The target was the probable electron transfer subunit of dihydroorotate dehydrogenase B (NAD(+)), or possibly one domain of it.

Target sequence: MNRITVDQVRDEAKNVRTLFFRWDHDVKPGQFVMVWLPGLGEIPMSLSYVGSPKGITVKAYGKVSQAMIDMEPGHEFYIRGPYGNGFQIESGRKLIIGGGSGIASLLPIADSDTDALISAKTKEELIFTDRFPESRLFIATDDGSEGFHGFPHEFLDRLDISVYRKIYVCGPEPMLYRVMQKLASMNARAEFSLERTMKCGIGICDSCSVGGLQVCRQGPVFDIEQLRNNPEFGISRTTYSGKRVYLNMK

Starting minibinder sequence: GRFAHLSEEELIQLVVDSNAQLIAIRARNGNPFDIDGFPPEDQARVRELKQILTEAYAELAKFR

Modelled complex:
Amino acid sequence: MNRITVDQVRDEAKNVRTLFFRWDHDVKPGQFVMVWLPGLGEIPMSLSYVGSPKGITVKAYGKVSQAMIDMEPGHEFYIRGPYGNGFQIESGRKLIIGGGSGIASLLPIADSDTDALISAKTKEELIFTDRFPESRLFIATDDGSEGFHGFPHEFLDRLDISVYRKIYVCGPEPMLYRVMQKLASMNARAEFSLERTMKCGIGICDSCSVGGLQVCRQGPVFDIEQLRNNPEFGISRTTYSGKRVYLNMK
Amino acid sequence: GRFAHLSEEELIQLVVDSNAQLIAIRARNGNPFDIDGFPPEDQARVRELKQILTEAYAELAKFR
């Protein structure tokens, strides 16, 4: 466990904040850390900034992320890692497709050859759109309040995706599944960052399993070919208590 | 500061308790993020708890 002191905080949108810190470790885009807070528990988080400083972008979903949202400079949290296999980033023109806070995991990939499709439910939930010039930015909102009215997989019909050497996707699993189906039908090269229930984060307990794939050890980044025939991806998942639930596929 | 008399273990417990109180306030108000809609008393308590956390961490830094 490494003790981390928050150096700076930045509000990204209503209810989304980036915590910046110093951590002298090499982190590849797409790798994750396990964040621990005494008395509250431990969650996996990817880094939105992998250089100096490091950064984690948080939206509260549970006790740990709620406490992280409230942090100020000088506050402390604990991390272990980095873990997992990051994105295999190739030279040439790239597209990143981020849904909600998922765009944060993709931000370290972005360079001058990267276009971004950034999506959210509403325009108020869009983050990191200011990191791309208008010529390299596409926006989709579920309610149409900004950009394309609809879902990212629907917007892909309006793009010539053949111009992209490789596509990198992160967001809610229903979005990942629909985008995966669309990109597979277009024979696109793509990688997807998955989030699953994690207890150990190092491949011991198998709680992060997706149809025989162990997300914490074999992922969290998977190639489209690893996912397109997976019987569980986008269909169901295992909760922290071990119960199977079925995903809402809209 | 006001927590200079606390041990490291007591400071850690203060951090744990303060975070638990923040979580409880957000839960009873049904908004885990935005405190602007909380009753003024709850808004004031959130600010107080954040200050307590900042001071507790400043004292913890002396044990580092």
């Amino acid at each position: 466990m490494n003790r981390i002191t928050v150096d700076q905080v930045r509000d990204e949108a209503k209810n989304v904040r980036t915590l910046f810190f110093r951590w002298d470790h090499d982190v590849k885009p797409g790798q994750f850390v396990m964040v621990w807070l005494p008395g509250l528990g431990e969650i996996p988080m990817s880094l939105s900034y992998v250089g100096s400083p490091k950064g984690i972008t948080v939206k509260a979903y549970g006790k740990v992320s709620q406490a992280m949202i409230d942090m100020e400079p000088g506050h402390e949290f604990y991390i272990r890692g980095p873990y997992g296999n990051g994105f295999q980033i190739e030279s040439g023109r790239k597209l990143i497709i981020g849904g909600g806070s998922g765009i944060a995991s993709l931000l370290p990939i972005a360079d001058s050859d990267t276009d971004a499709l950034i999506s959210a439910k509403t325009k108020e939930e869009l983050i990191f759109t200011d990191r791309f010039p208008e010529s390299r930015l596409f926006i989709a909102t579920d309610d149409g309040s900004e950009g394309f009215h609809g879902f990212p997989h629907e917007f892909l019909d309006r793009l010539d995706i053949s111009v992209y050497r490789k596509i990198y996707v992160c967001g809610p699993e229903p979005m990942l599944y629909r985008v995966m189906q669309k990109l597979a039908s277009m024979n696109a090269r793509a990688e997807f960052s998955l989030e699953r229930t994690m207890k150990c984060g190092i491949g011991i307990c198998d709680s992060c399993s997706v149809g025989g794939l162990q997300v914490c050890r074999q992922g969290p980044v998977f190639d489209i070919e690893q996912l397109r025939n997976n019987p569980e991806f986008g269909i169901s998942r295992t909760t922290y208590s071990g119960k199977r639930v079925y995903l809402n596929m809209k | 500061g006001r927590f200079a008399h606390l041990s490291e273990e007591e400071l850690i417990q203060l951090v744990v308790d303060s975070n638990a109180q923040l979580i409880a306030i957000r839960a009873r108000n049904g908004n885990p993020f935005d405190i602007d809609g909380f009753p003024p008393e709850d808004q004031a308590r959130v600010r107080e708890l954040k200050q307590i956390l900042t001071e507790a961490y400043a004292e913890l830094a002396k044990f580092r």

All structures and outcomes here were computed rather than measured, with each effect judged by comparing predicted interfaces.

The first candidate changed binder Arg26 to Met and Phe33 to Ile, and predicted affinity fell sharply. Arg26, in helix 1, had formed a salt bridge with target Asp70, while Phe33, in a loop, had rested against target Asn15. Methionine has no charge and isoleucine no aromatic face, so either loss could have mattered, but the variant could not be placed reliably on the target.

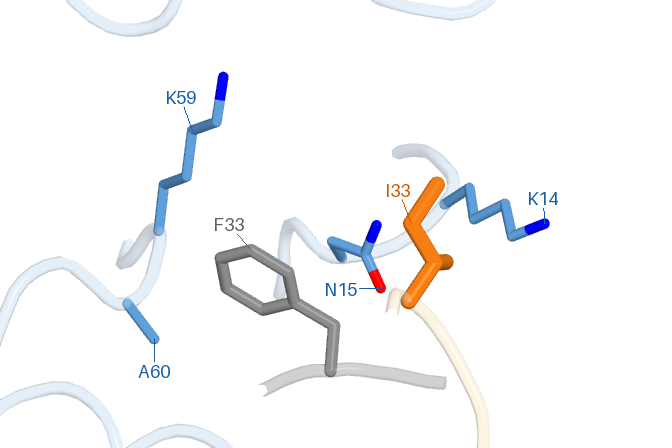
Binder Phe33 to Ile is overlaid on the earlier pose near target Lys14, Asn15, Lys59 and Ala60, with the old side chain gray, the new one orange and target residues blue. Here and below, any dashes link polar atoms that lie close in one sampled model; the text follows the consensus of the predictions, so the two can differ.

Pairing Arg26 to Met with Pro32 to Glu also gave a much poorer predicted binder than the start, with no dependable binding mode. The charge facing target Asp70 was again removed, along with a loop proline that had touched target Gln66. The shared substitution cast suspicion on Met26 without isolating it.

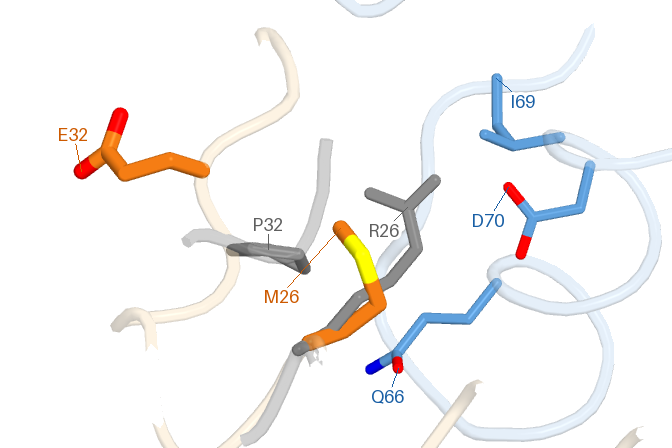
Binder Arg26 to Met and Pro32 to Glu are overlaid on the earlier pose beside target Gln66, Ile69 and Asp70.

Changing binder Tyr57 to Glu and Arg64 to Gln was strongly disfavored by the calculation. Tyr57, in helix 2, had lain against target His75 and Glu76 and hydrogen-bonded to the latter's backbone. The terminal Arg64 had contacted target Arg3 and formed a salt bridge with that same glutamate. Adding an acid while removing a base plausibly suited this patch badly, although the variant's placement was uncertain.

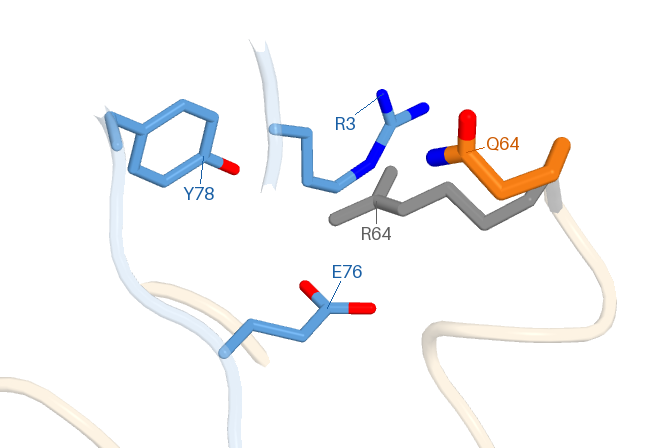
Binder Arg64 to Gln is overlaid on the earlier pose near target Arg3, Glu76 and Tyr78.

Phe33 to Tyr in the binder's loop, with Leu53 to Ile in helix 2, was predicted to be advantageous. Both substitutions were conservative and kept their partners, target Asn15 and His75 respectively. Elsewhere, binder Leu22 eased away from target Asp70, and binder Asp34 from target Lys14, so the contacts did not explain the gain. This candidate became the current lead, and both substitutions were carried forward.

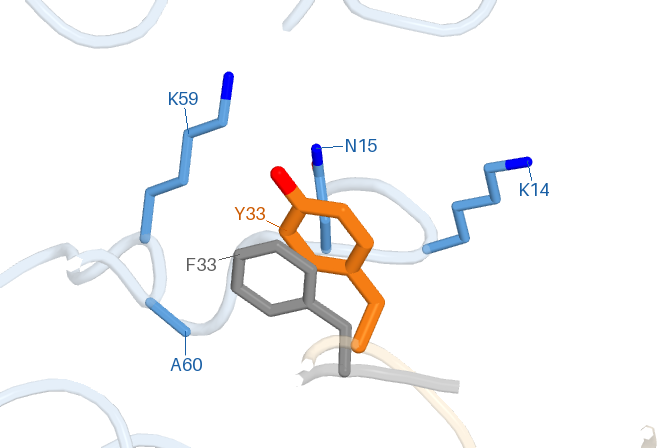
Binder Phe33 to Tyr is shown with target Lys14, Asn15, Lys59 and Ala60.

Asn19 to Glu and Leu22 to Ile, both in the binder's helix 1, lowered predicted affinity far below that of the current lead. Glu19 kept the asparagine's contact with target Leu40 and added target Ala67, while Ile22, like the leucine, only grazed target Asp70. Binder Ile53 lost contact with target His75, but little at the substituted sites accounted for so large a drop.

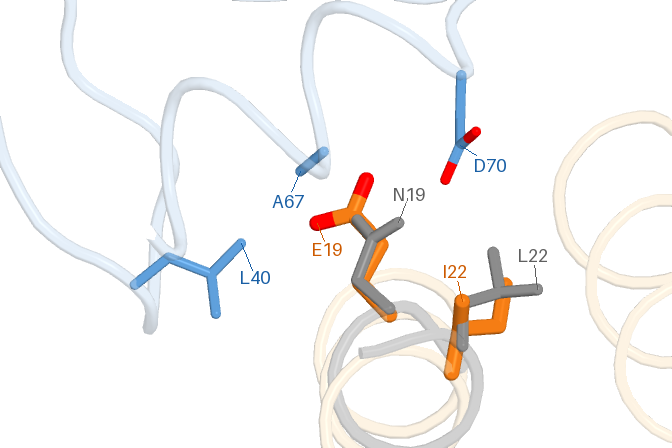
Binder Asn19 to Glu and Leu22 to Ile appear beside target Leu40, Ala67 and Asp70.

With Asn19 to Glu and Ala20 to His, the prediction was again much poorer. Binder Glu19 stayed against target Leu40 but sat near the like charge of target Asp70. Where Ala20 had made no lasting contact, His20 reached target Leu40 and hydrogen-bonded to the backbone of target Gly39. Added contacts thus did not guarantee improvement, and the share of each substitution remained unclear.

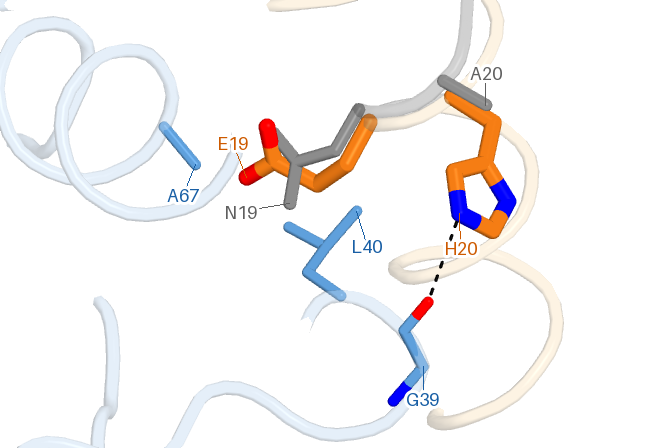
Binder Asn19 to Glu and Ala20 to His appear with target Gly39, Leu40 and Ala67.

Binder Val16 to Phe and Lys50 to Arg were together predicted to be severely damaging. In helix 1, Val16 had sat against target Pro38 and Gly39, whereas the larger ring met Gly39 and Leu40. In helix 2, Arg50 preserved the salt bridge to target Asp70 but not the lysine's close packing. Either bulkier side chain may have fitted less well.

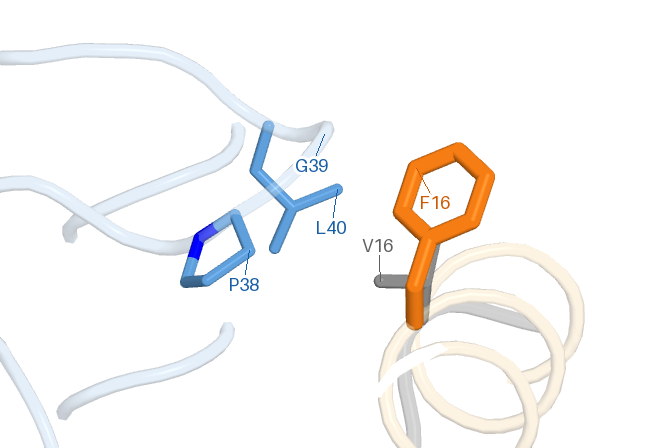
Binder Val16 to Phe is shown against target Pro38, Gly39 and Leu40.

The calculation heavily disfavored binder Arg26 to Asn combined with Arg64 to Gly. The arginines had formed salt bridges with target Asp70 and Glu76 respectively, and neither replacement could supply a positive side chain. No trustworthy complex emerged, consistent with these charge pairs helping to position the binder.

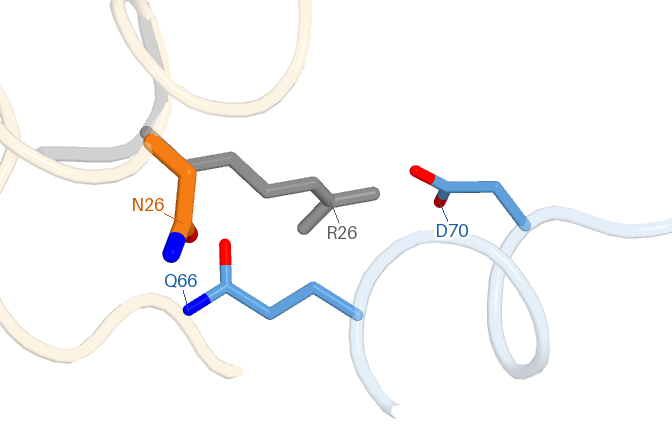
Binder Arg26 to Asn is overlaid on the earlier pose near target Gln66 and Asp70.

Val16 to Leu with Leu22 to Ala made a far poorer predicted binder. Binder Val16 had covered target Pro38 and Gly39, while Leu22 had only brushed target Asp70. The longer side chain at 16 may have fitted badly, or alanine may have weakened the binder's own packing, but the modelled arrangement was too uncertain to tell.

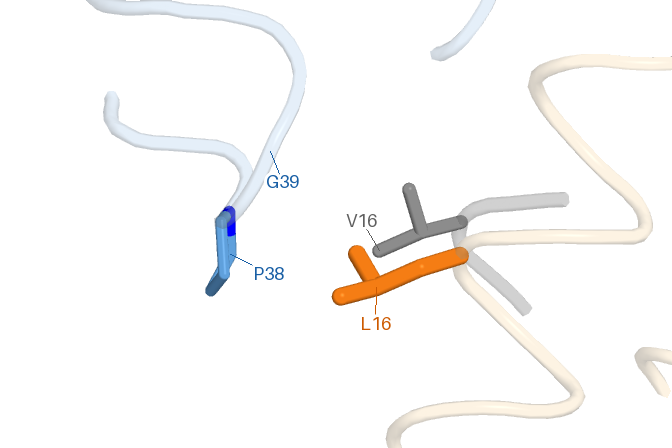
Binder Val16 to Leu is shown beside target Pro38 and Gly39.

When binder Tyr33 to Phe was combined with Tyr57 to Trp, predicted affinity dropped steeply. Phe33 retained target Asn15 and added Ala60, and binder Asp34 regained target Lys14. Trp57 still lay against target His75 and Glu76, but lacked the tyrosine's contact with target Gly74 and its backbone hydrogen bond. Aromatic character at both positions was apparently not sufficient.

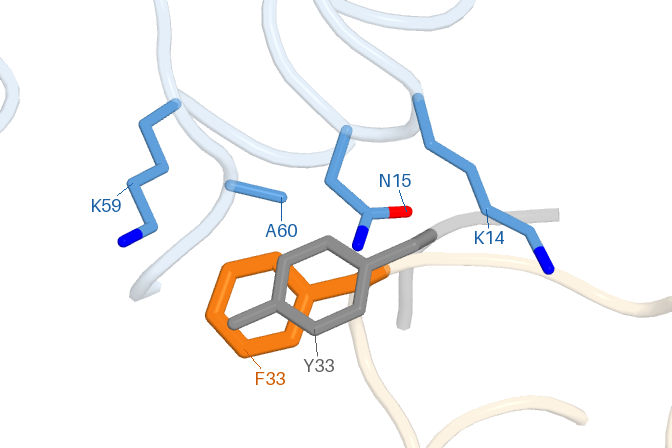
Binder Tyr33 to Phe appears among target Lys14, Asn15, Lys59 and Ala60.

Binder Ile53 to His and Arg64 to Lys were predicted to be highly damaging as a pair. Ile53 had touched target His75, and Arg64 had lain beside target Arg3 while pairing with target Glu76. Histidine is more polar than isoleucine, and lysine keeps arginine's charge without its broad hydrogen-bonding group. Either difference might have mattered, but there was no reliable geometry to inspect.

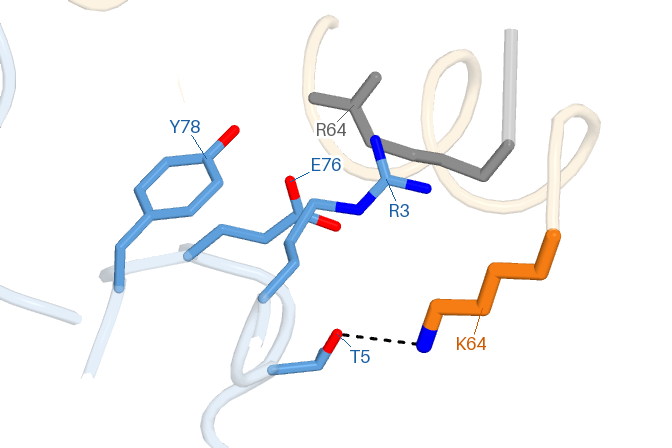
Binder Arg64 to Lys is shown with target Arg3, Thr5, Glu76 and Tyr78.

Tyr33 to Gln and Asp34 to Gln, in the binder's loop, lowered predicted affinity, though less drastically. Gln33 still met target Asn15, Gln34 pressed closer to target Lys14 than the aspartate had, and binder Arg26 gained target Gln66. These contacts may not have compensated for losing a ring, a negative charge near the lysine, or both.

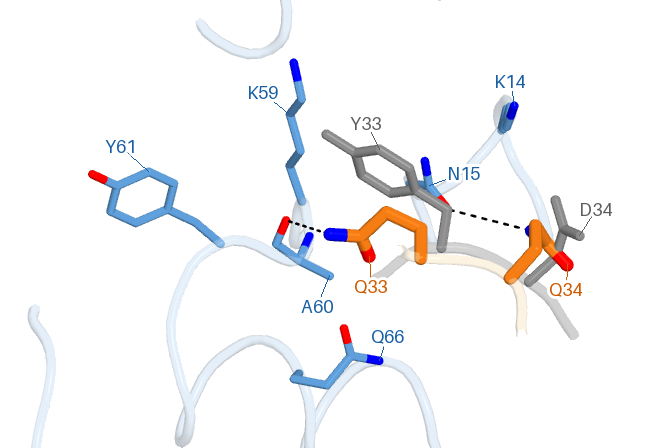
Binder Tyr33 to Gln and Asp34 to Gln appear near target Lys14, Asn15, Ala60 and Gln66.

Binder Asn19 to Glu together with Pro32 to Ser was favored by the calculation. Position 19 shifted from target Leu40 to Ala67 and Asp70, despite the like charge, while neither proline nor serine at 32 had a steady partner. Binder Val16 exchanged target Pro38 for Leu40, and target Gln66 gained packing from binder Ile23 and a hydrogen bond from binder Tyr33. Binder Lys50 lost its packing and salt bridge with target Asp70.

Because Glu19 had also appeared in two much poorer candidates, its effect probably depended on its companion, or the companion dominated. Perhaps removing the rigid proline let the loop settle toward target Gln66. Both substitutions were kept in what now became the current lead.

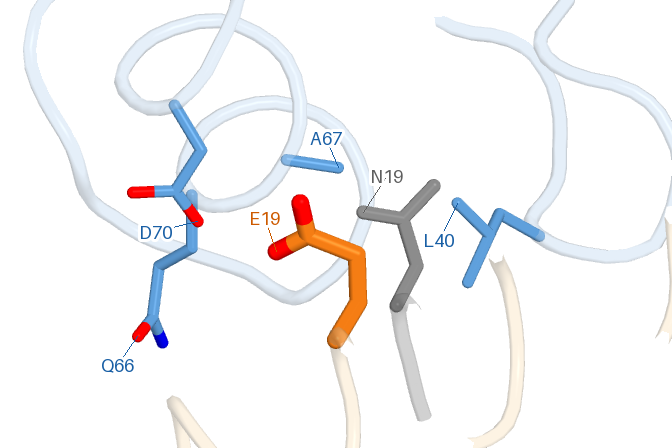
Binder Asn19 to Glu is shown with target Leu40, Gln66, Ala67 and Asp70.

Thr54 to Ser and Tyr57 to Arg, in helix 2, gave a much poorer predicted binder than this lead. Thr54 had hydrogen-bonded to target His75, and Tyr57 had covered target His75 and Glu76. The binder now adopted a different pose, with Ser54 lacking a stable partner and Arg57 against target Trp36, paired with target Glu42 and near the like charge of target Arg80. The move suggested that one or both original residues had helped hold helix 2 in place.

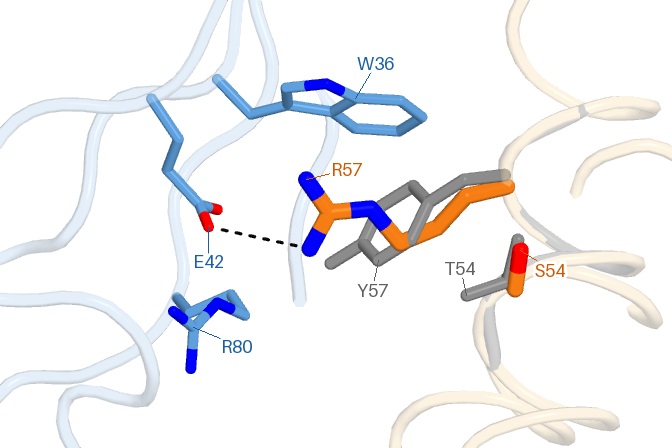
Binder Tyr57 to Arg and Thr54 to Ser are shown with the old binder overlaid on the new pose, near target Trp36, Glu42 and Arg80.

Predicted affinity fell greatly with binder Ile23 to Arg and Lys50 to His. Ile23, in helix 1, had nestled against target Lys63 and Gln66, whereas Lys50 by now scarcely reached target Asp70. A positive charge beside the target's lysine was a plausible liability, although the variant found no convincing placement.

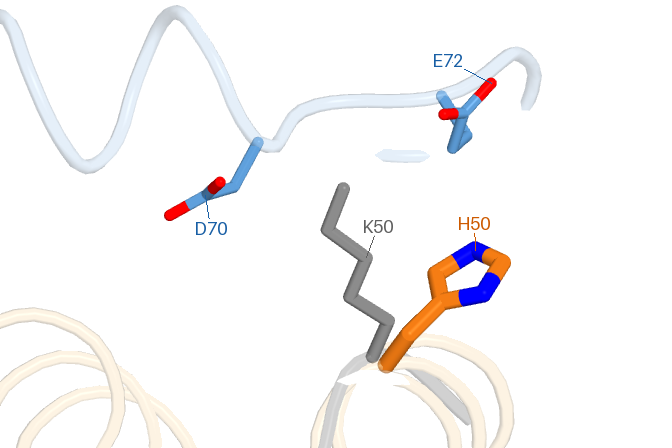
Binder Lys50 to His is overlaid on the earlier pose beside target Asp70 and Glu72.

Binder Glu19 to Gln with Arg64 to Phe was strongly disfavored by the calculation. Gln19 kept target Ala67 but traded Asp70 for Leu40. Phe64 still touched target Arg3 but lost the salt bridge to target Glu76 and a hydrogen bond to target Tyr78. Among other shifts, binder Lys50 paired with target Glu72, and binder Tyr33 lost its hydrogen bond to target Gln66. Relieving like-charge contacts at 19 and 64 seemingly did not repay the lost polar bonds.

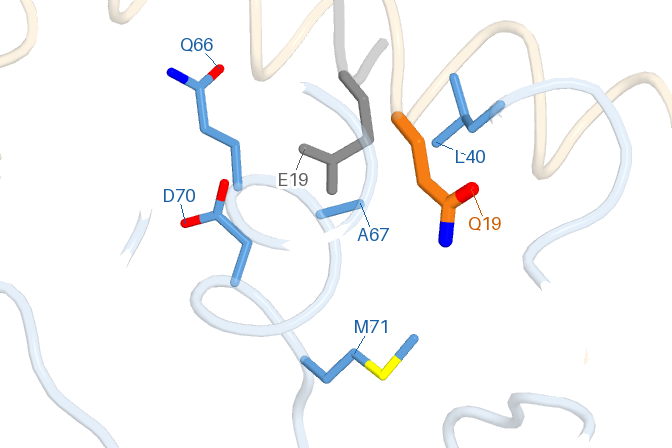
Binder Glu19 to Gln appears with target Leu40, Gln66, Ala67, Asp70 and Met71.

The best design overall carried Asn19 to Glu, Pro32 to Ser, Phe33 to Tyr and Leu53 to Ile. It was a far better predicted binder than the start, with a confidently modelled interface.

Final sequence: GRFAHLSEEELIQLVVDSEAQLIAIRARNGNSYDIDGFPPEDQARVRELKQIITEAYAELAKFR

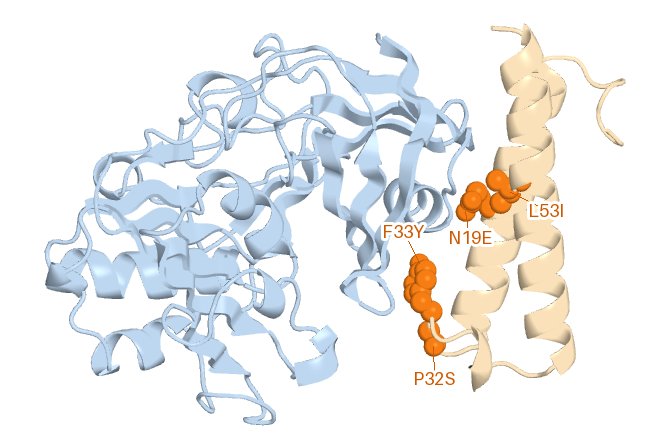
The whole final complex is shown with the target pale blue, the binder pale orange and side chains that differ from the start as orange spheres.

Since substitutions always came in pairs, preferences at single positions remained inferences. Along binder helix 1, the predictions favored branched nonpolar side chains: Ile12 against target Pro38, Val16 against target Gly39 and Leu40, and Ile23 against target Lys63 and Gln66. They also favored a positive Arg26 opposite target Asp70, but accepted Glu19 only alongside Ser32. In the binder's loop, the favored arrangement had Tyr33 laying its ring near target Asn15 and hydrogen-bonding to target Gln66, with an acidic Asp34 pairing with target Lys14. Farther along the binder, it had Thr54 hydrogen-bonding to target His75, Tyr57 covering target His75 and Glu76, and Arg64 engaging target Glu76 and Tyr78. The predictions argued against replacing binder Arg26, Tyr57 or Arg64, enlarging Val16, placing a positive charge at 23, or giving up Tyr33, since every candidate that did so fared worse.